# Fitting a nanobody to a VRR-NUC domain protein

How does a binder grip a surface where oily side chains lie among charges and exposed backbone? It must cover the nonpolar parts while giving any buried polar group a partner. That is the problem posed by this site on a VRR-NUC domain-containing protein from Pseudomonadota.

Target sequence: MMTVEKDIEKYLIKRAKEIGALVRKCQWVGHNHCPDRILMLPHMTLWVEVKAPKQKPRAGQQREHERMRQHGQWVTVVASRADVDCLIAKLNDSES

Starting nanobody, numbered sequentially: EVQLVESGGGLVQAGGSLRLSCVASGITDFRGWSAWYRQPPGNERDWVATIYRGLTQYADSVKGRFTVSRDNAKNTLYLQMNSLEPEDTATYYCWDRSHKIWGQGTLVTVSS

Predicted starting complex, target first:
């Protein structure tokens, strides 16, 4: 059985690969709250947390994400296939 | 020679708004990874906002109040600052990751 969160994550992986990203599942060793996936592109790397619809990162995740952003990381949250499509569109906005 | 020049700083009352500009020269493509930082008096430089193509992200302390944007035709990065608070007082710097270069900064003073 595939949860809604797993479906969104698989969709993220598919769409990210279509734009040439190397996608990996991530986990910290010795720390909590690592984002679910890292997307590596030639000119940037971003971290993606996947949530079920209408859910937000828990407080511990929010603190870790902010700490990561403060250290120059790009951290975003997707909670739907539409969120994934929006993210991909923004990454492909090379024409602007 | 690559240069970033910030402008638009000044004195503003709490609750007010300012728009900062960062103009790039000597760069053929100012559409990469760019950011705004700020250095409060007597403190270290803090990250404010980042832009890459269509993506933006913000420090929690400014989210909802500040907006970063870019005009590629003018090679200019903007920071729209609304609902300013005294703790926003700082010198604001533009940063371009590709060239690893800072601007000279523009001072924003928010009075209570």
């Amino acid at each position: 059985m595939m949860t809604v969160e797993k479906d969104i994550e698989k969709y993220l992986i598919k769409r990210a690969k279509e734009i040439g990203a190397l996608v990996r599942k991530c986990q910290w060793v010795g720390h909590n709250h690592c984002p679910d996936r890292i997307l590596m592109l030639p000119h940037m790397t971003l971290w993606v947390e996947v949530k079920a619809p209408k859910q937000k990162p828990r407080a511990g995740q929010q603190r870790e994400h902010e700490r990561m952003r403060q250290h120059g990381q790009w951290v975003t949250v997707v909670a739907s296939r539409a969120d994934v499509d929006c993210l991909i569109a923004k990454l492909n906005d090379s024409e602007s | 020679e690559v240069q970033l020049v910030e402008s638009g700083g000044g004195l503003v009352q709490a609750g007010g708004s300012l728009r900062l500009s960062c103009v790039a020269s000597g760069i053929t493509d100012f559409r990469g990874w760019s950011a705004w930082y700020r250095q409060p008096p007597g403190n270290e430089r803090d990250w404010v906002a980042t832009i890459y193509r269509g993506l933006t992200q913000y420090a929690d302390s400014v989210k909802g109040r500040f907006t970063v944007s870019r005009d590629n035709a003018k090679n200019t990065l903007y920071l729209q600052m609304n609902s300013l608070e005294p703790e926003d007082t700082a010198t604001y710097y533009c940063w371009d990751r590709s060239h690893k270069i800072w601007g000279q900064g523009t001072l924003v003073t928010v009075s209570s």

All structures and outcomes here come from computer prediction, with no lab measurement.

At the start, the nanobody's Trp33, Thr50, Tyr52, Leu55 and Gln57 surround the target's Trp74. Binder Arg31, Arg53 and Gly54 hydrogen-bond to backbone near the target's C-terminus, while framework Trp47 and Asp60 meet a target helix. Each mutant is compared with the parent, the best design so far.

## Thr56Trp

Predicted affinity is lower. The binder's Thr56, in CDR2, only grazes target Trp74, and the mutant has no reliable modelled pose. A bulky indole may be hard to accommodate here.

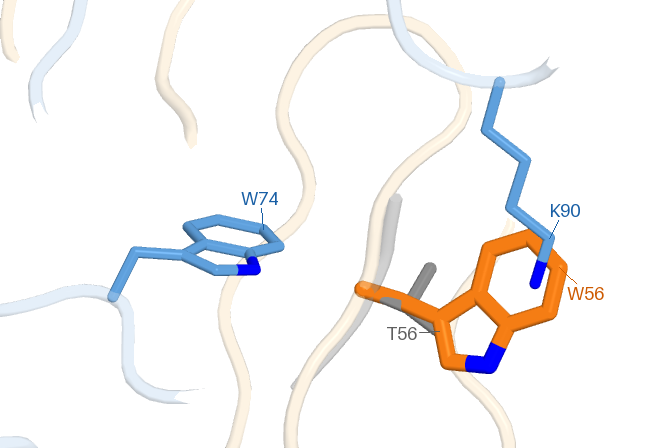
Thr56Trp near target Trp74 and Lys90, with the old side chain gray, the new one orange and target residues blue. Here and below, any dashes link polar atoms that lie close in one sampled model; the text counts only contacts that most of the models share.

## Leu55Phe

This swap is predicted to diminish binding sharply. CDR2's Leu55 nestles against target Met44, Trp74, Leu87, Lys90 and Leu91. Phenylalanine yields no trustworthy pose, suggesting that hydrophobicity alone is insufficient.

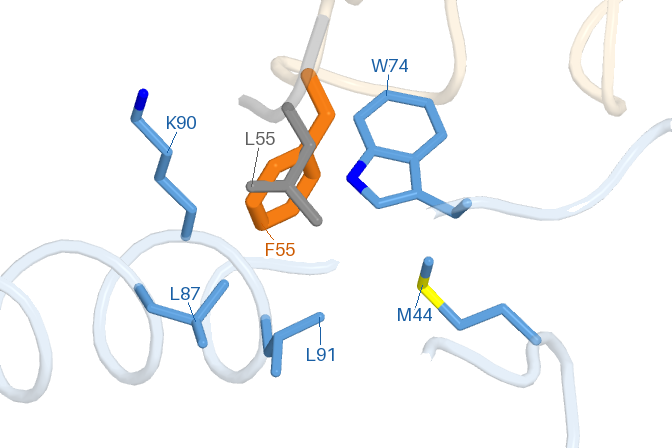
Leu55Phe with target Met44, Trp74, Leu87, Lys90 and Leu91.

## Gly54Ala + Arg97Lys

The pair is predicted to be beneficial and becomes the parent. Ala54 in CDR2 keeps glycine's backbone hydrogen bond to target Lys90 and adds packing against Lys90 and Asp93. In CDR3, Arg97 brushes target His43, whereas Lys97 makes no lasting contact.

Target Leu91 gains contact with binder Tyr52 but loses it with Leu55, along with its backbone bond to Arg53. The added methyl plausibly helps, though neither swap is tested alone.

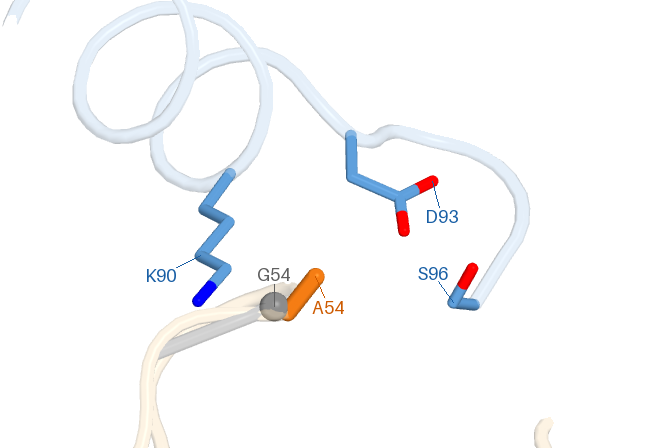
Gly54Ala with target Lys90, Asp93 and Ser96.

## Ser34Met

Predicted affinity is higher, so Met34 is carried forward. Neither residue at this CDR1 position touches the target steadily, but binder Arg31 gains a hydrogen bond to the backbone of target Asp93. The benefit may be indirect, through how the loop sits.

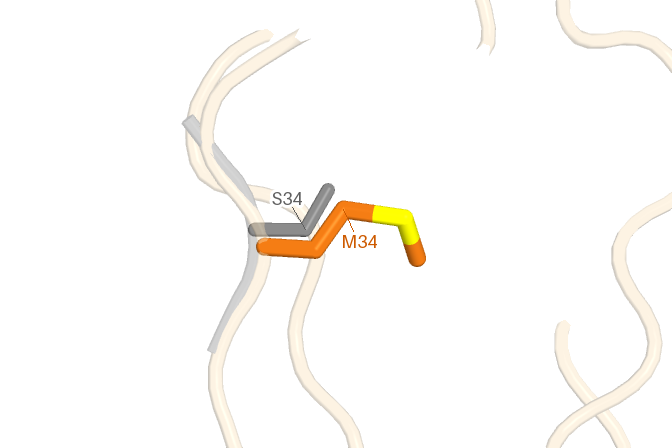
Ser34Met, with no target residue close enough to draw.

## Arg53Met

The mutant is inferior by the score. The parent's Arg53, in CDR2, hydrogen-bonds to the backbone of target Asp93, while methionine only skims Lys90, Leu91 and Asp93. Binder Arg31 also loses its Asp93 bond. Exposed backbone probably suits a side chain that can donate hydrogen bonds.

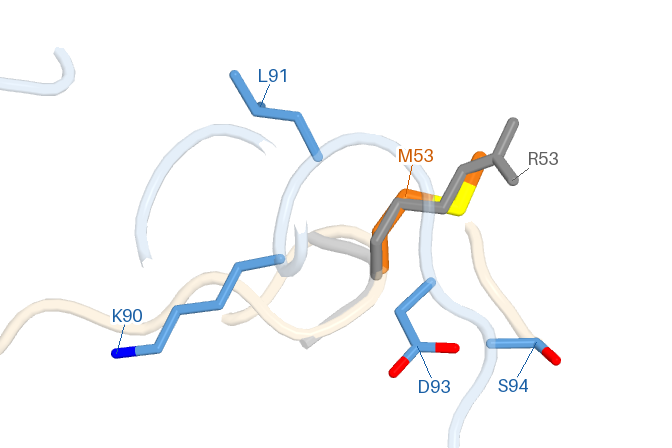
Arg53Met with target Lys90, Leu91, Asp93 and Ser94.

## Arg53Lys + Leu55Phe

Together these swaps are predicted to be strongly deleterious. Lys53 keeps the charge but loses the bond to target Asp93. Phe55 adds target Met44 and Leu91 to leucine's contacts, while binder Trp33 and Tyr52 lose those respective partners. Tyr52 gains a backbone bond to target His43, and Arg31 loses its bond to Asp93. This mutant alone cannot apportion the blame.

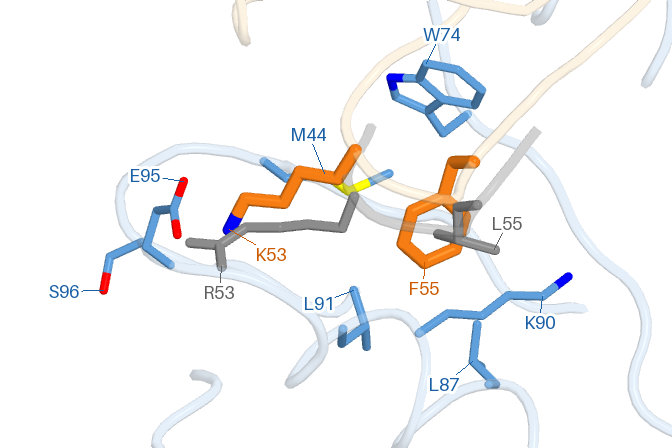
Arg53Lys + Leu55Phe with target Met44, Trp74, Leu87, Lys90, Leu91 and Glu95.

## Trp33Phe

Predicted affinity is much lower. In CDR1, Trp33 lies against target Met44 and Trp74, whereas phenylalanine reaches only Trp74. The smaller ring seems to give up coverage without offering a polar interaction in exchange.

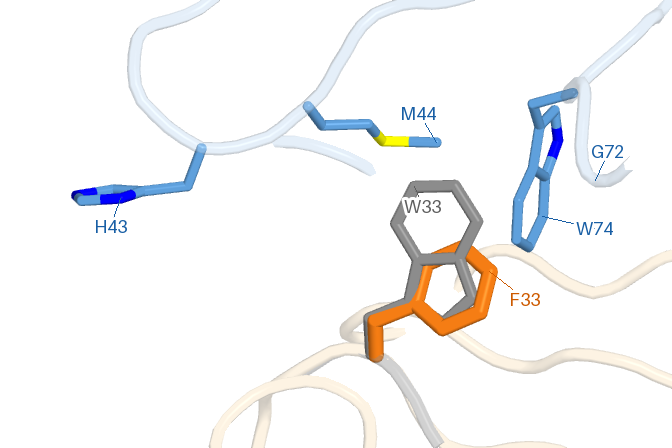
Trp33Phe with target His43, Met44, Gly72 and Trp74.

## Leu55Ile

Even this isomer is predicted to diminish binding greatly. Isoleucine picks up target Met44 and Leu91 but drops Leu87. Binder Arg53 gains a backbone bond to Leu91, yet Trp33 loses Met44, Tyr52 loses Leu91, and Ala54 loses its bond to Lys90. Branching nearer the backbone may shift the loop.

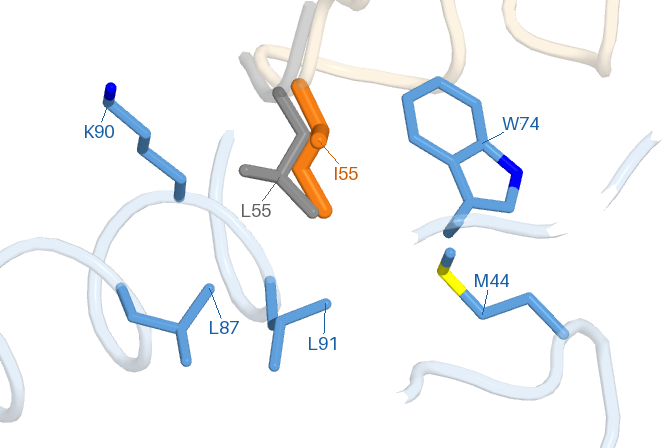
Leu55Ile with target Met44, Trp74, Leu87, Lys90 and Leu91.

## Tyr58Leu

The swap is predicted to be neutral, and the parent stays. Tyr58 in CDR2 has only a glancing contact with target Glu66 and leucine has no steady one, so little appears to be at stake.

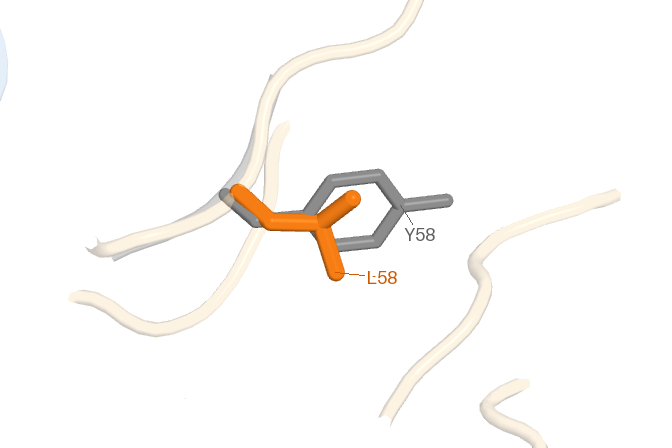
Tyr58Leu, with no target residue within drawing range.

## Ala54Arg

Predicted affinity is essentially unchanged, so Ala54 remains. Arginine preserves alanine's contacts and adds a salt bridge to target Asp93, a hydrogen bond to the Ala89 backbone and packing against Glu95. Binder Arg31 trades its Asp93 backbone bond for a salt bridge. The cost of desolvating and ordering a long, charged side chain may cancel these gains.

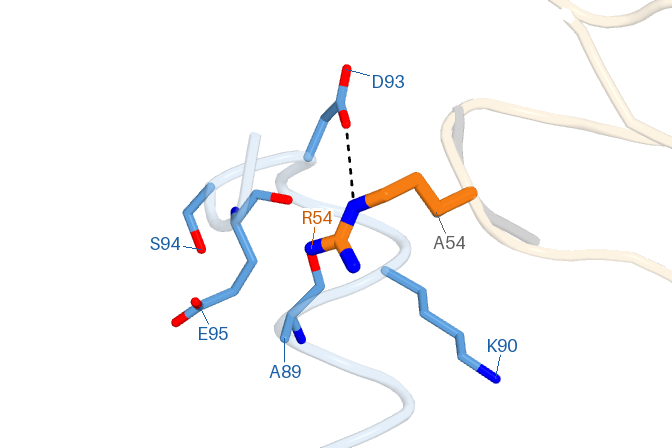
Ala54Arg with target Ala89, Lys90, Asp93 and Glu95.

## Arg31Lys + Tyr52Arg

This mutant is far inferior by the score. In the parent, CDR1's Arg31 bonds to the backbone of target Asp93 and Ser94, and CDR2's Tyr52 covers Met44, Trp74 and Leu91. No dependable pose emerges for the mutant. Placing a charge on that nonpolar patch is a plausible cause, but Lys31 may contribute.

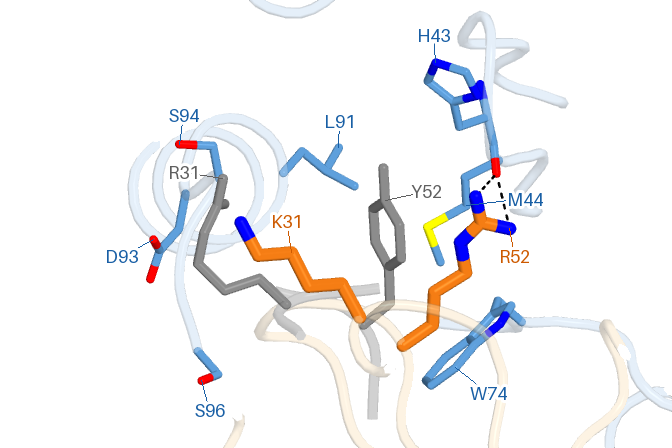
Arg31Lys + Tyr52Arg with target Met44, Trp74, Leu91, Asp93 and Ser94.

## Leu55Glu

Glutamate is predicted to be severely deleterious. Leucine rests against target Trp74, Leu87 and Lys90, and the mutant cannot be placed with confidence. Despite the nearby lysine, burying a carboxylate here is probably costly.

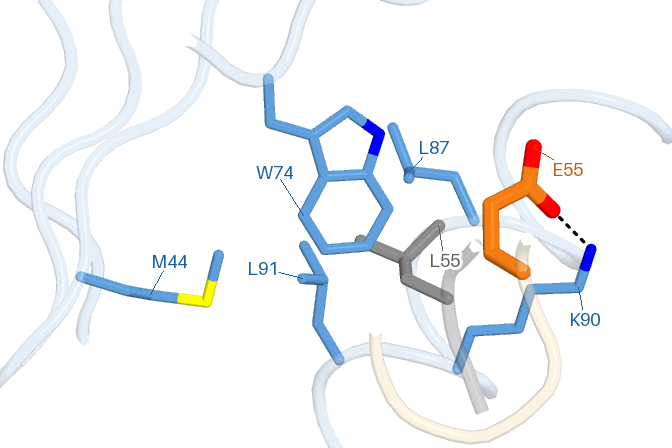
Leu55Glu with target Trp74, Leu87 and Lys90.

## Tyr52Met + Ala54Tyr

Predicted affinity is far lower, and the pose is uncertain. The swaps remove the ring covering target Met44, Trp74 and Leu91 and add one beside Lys90 and Asp93. Either could be responsible, although the tolerance of Arg54 argues against length alone being the problem at 54.

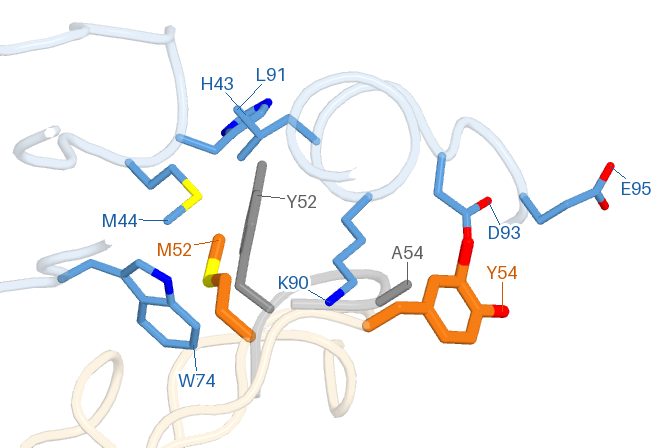
Tyr52Met + Ala54Tyr with target Met44, Trp74, Lys90, Leu91 and Asp93.

## Leu55Phe on the Ala54, Met34, Lys97 parent

Phenylalanine is predicted to diminish binding on this parent too. It again takes over target Met44 and Leu91 from binder Trp33 and Tyr52, with the same hydrogen-bond changes at Tyr52 and Arg31. The ring seems to displace its neighbours. The drop is smaller than with Arg53Lys included, suggesting that lysine carries its own penalty.

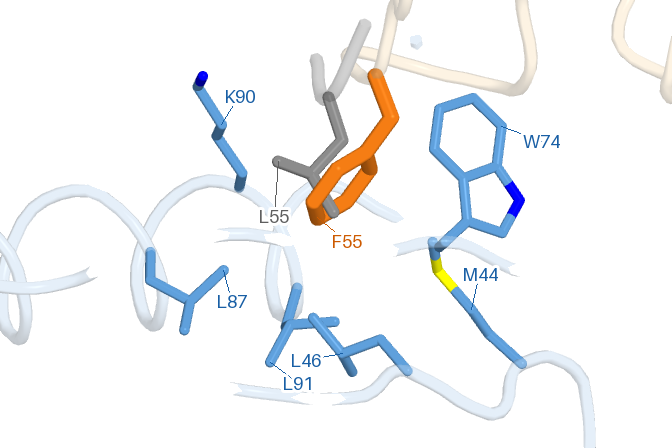
Leu55Phe with target Met44, Leu46, Trp74, Leu87, Lys90 and Leu91.

## Trp33Glu

This swap is predicted to boost binding, and the mutant becomes the parent. Glutamate gives up target Met44 but still packs against Trp74 and now hydrogen-bonds to it, presumably through the indole NH. Phenylalanine cannot form that bond, which may explain their opposite outcomes. The gain comes despite binder Arg31 losing its bond to target Asp93.

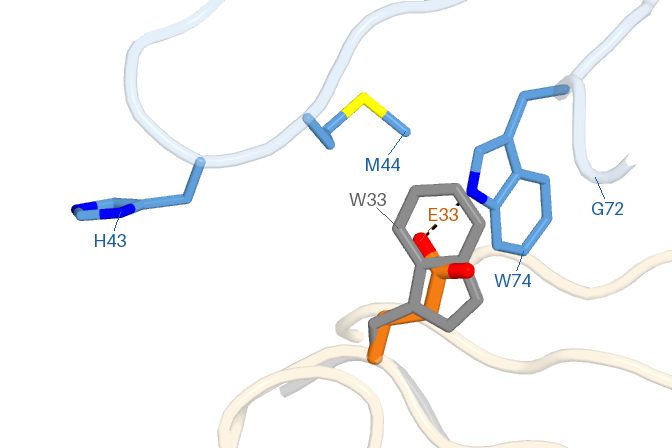
Trp33Glu with target His43, Met44, Gly72 and Trp74.

## Glu33Lys + Tyr52Glu

The combination is predicted to be highly deleterious. Lys33 still touches target Trp74 but bonds to the Gly72 backbone instead. Glu52 takes over hydrogen bonding to Trp74 and keeps Met44, while losing tyrosine's contacts with His43 and Leu91.

Binder Leu55 trades target Leu87 for Met44 and Leu91, and the backbone bonds from Ala54 to Lys90 and Asp60 to Glu66 disappear. A bond to Trp74 apparently cannot offset this rearrangement, for which neither swap can be singled out.

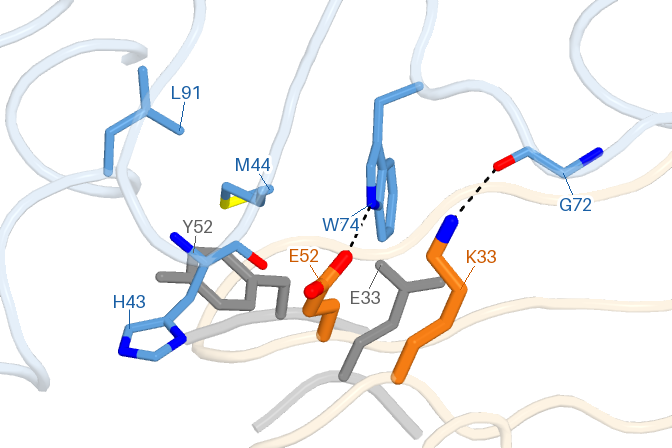
Glu33Lys + Tyr52Glu with target His43, Met44, Gly72, Trp74 and Leu91.

## Phe30Tyr + Tyr58Thr

The mutant is about level by the score and is not kept. Neither ring at CDR1 position 30 holds a target contact, and Thr58 loses only a faint touch on target Glu66. Both positions appear peripheral.

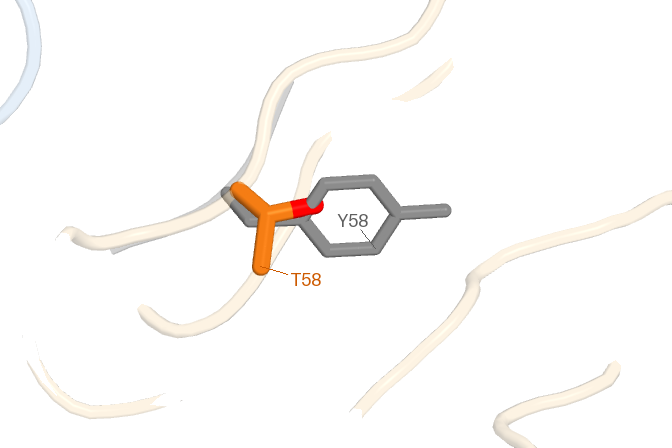
Tyr58Thr, with no target residue near enough to show.

## Leu55Thr

Predicted affinity falls steeply. Threonine keeps target Trp74 but no longer reaches Leu87 or Lys90, and binder Ala54 loses its backbone bond to Lys90. As with isoleucine, early branching may misplace the loop, and threonine also fills less space.

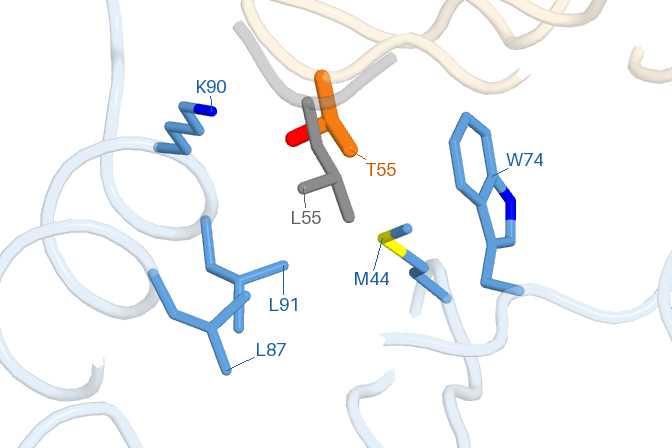
Leu55Thr with target Trp74, Leu87 and Lys90.

## What this target wants from a binder

The best design carries Trp33Glu + Ser34Met + Gly54Ala + Arg97Lys. Its modelled interface is confident, and its predicted affinity is far higher than the starting nanobody's.

Final sequence: EVQLVESGGGLVQAGGSLRLSCVASGITDFRGEMAWYRQPPGNERDWVATIYRALTQYADSVKGRFTVSRDNAKNTLYLQMNSLEPEDTATYYCWDKSHKIWGQGTLVTVSS

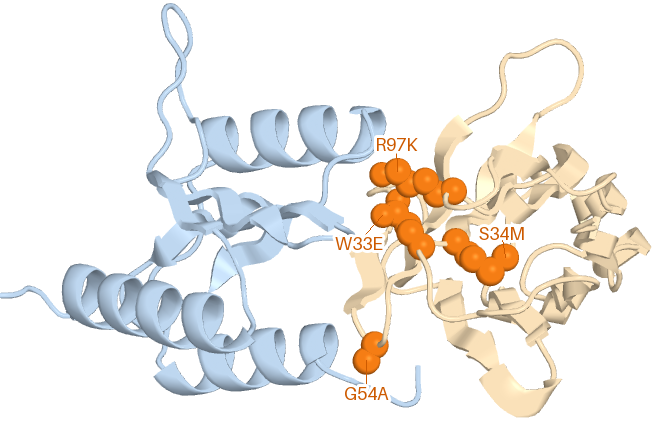
The final complex, with the target pale blue, the binder pale orange and side chains that differ from the start as orange spheres.

The predictions favor a close fit around target Trp74. Binder position 55 prefers leucine, reaching Trp74, Leu87 and Lys90, over every replacement tried. Position 33 does best with glutamate, which both packs against Trp74 and bonds to it. Tyr52 covers the adjoining nonpolar patch and seems worth keeping, though it is only ever changed alongside another residue.

Toward the target's C-terminus, the predictions favor Arg53 bonding to the Asp93 backbone, and alanine or arginine at 54 with its backbone bond to Lys90 intact. Met34 helps without a steady target contact. Binder Trp47, Thr50, Gln57 and Asp60 also carry the interface but remain untested, while positions 30 and 58 look permissive.

The predictions disfavor aromatic, beta-branched or acidic residues at 55, phenylalanine at 33, methionine or lysine at 53, and tryptophan at 56. Above all, they warn against adding contacts at the expense of a neighbour's packing or the backbone bond to target Lys90.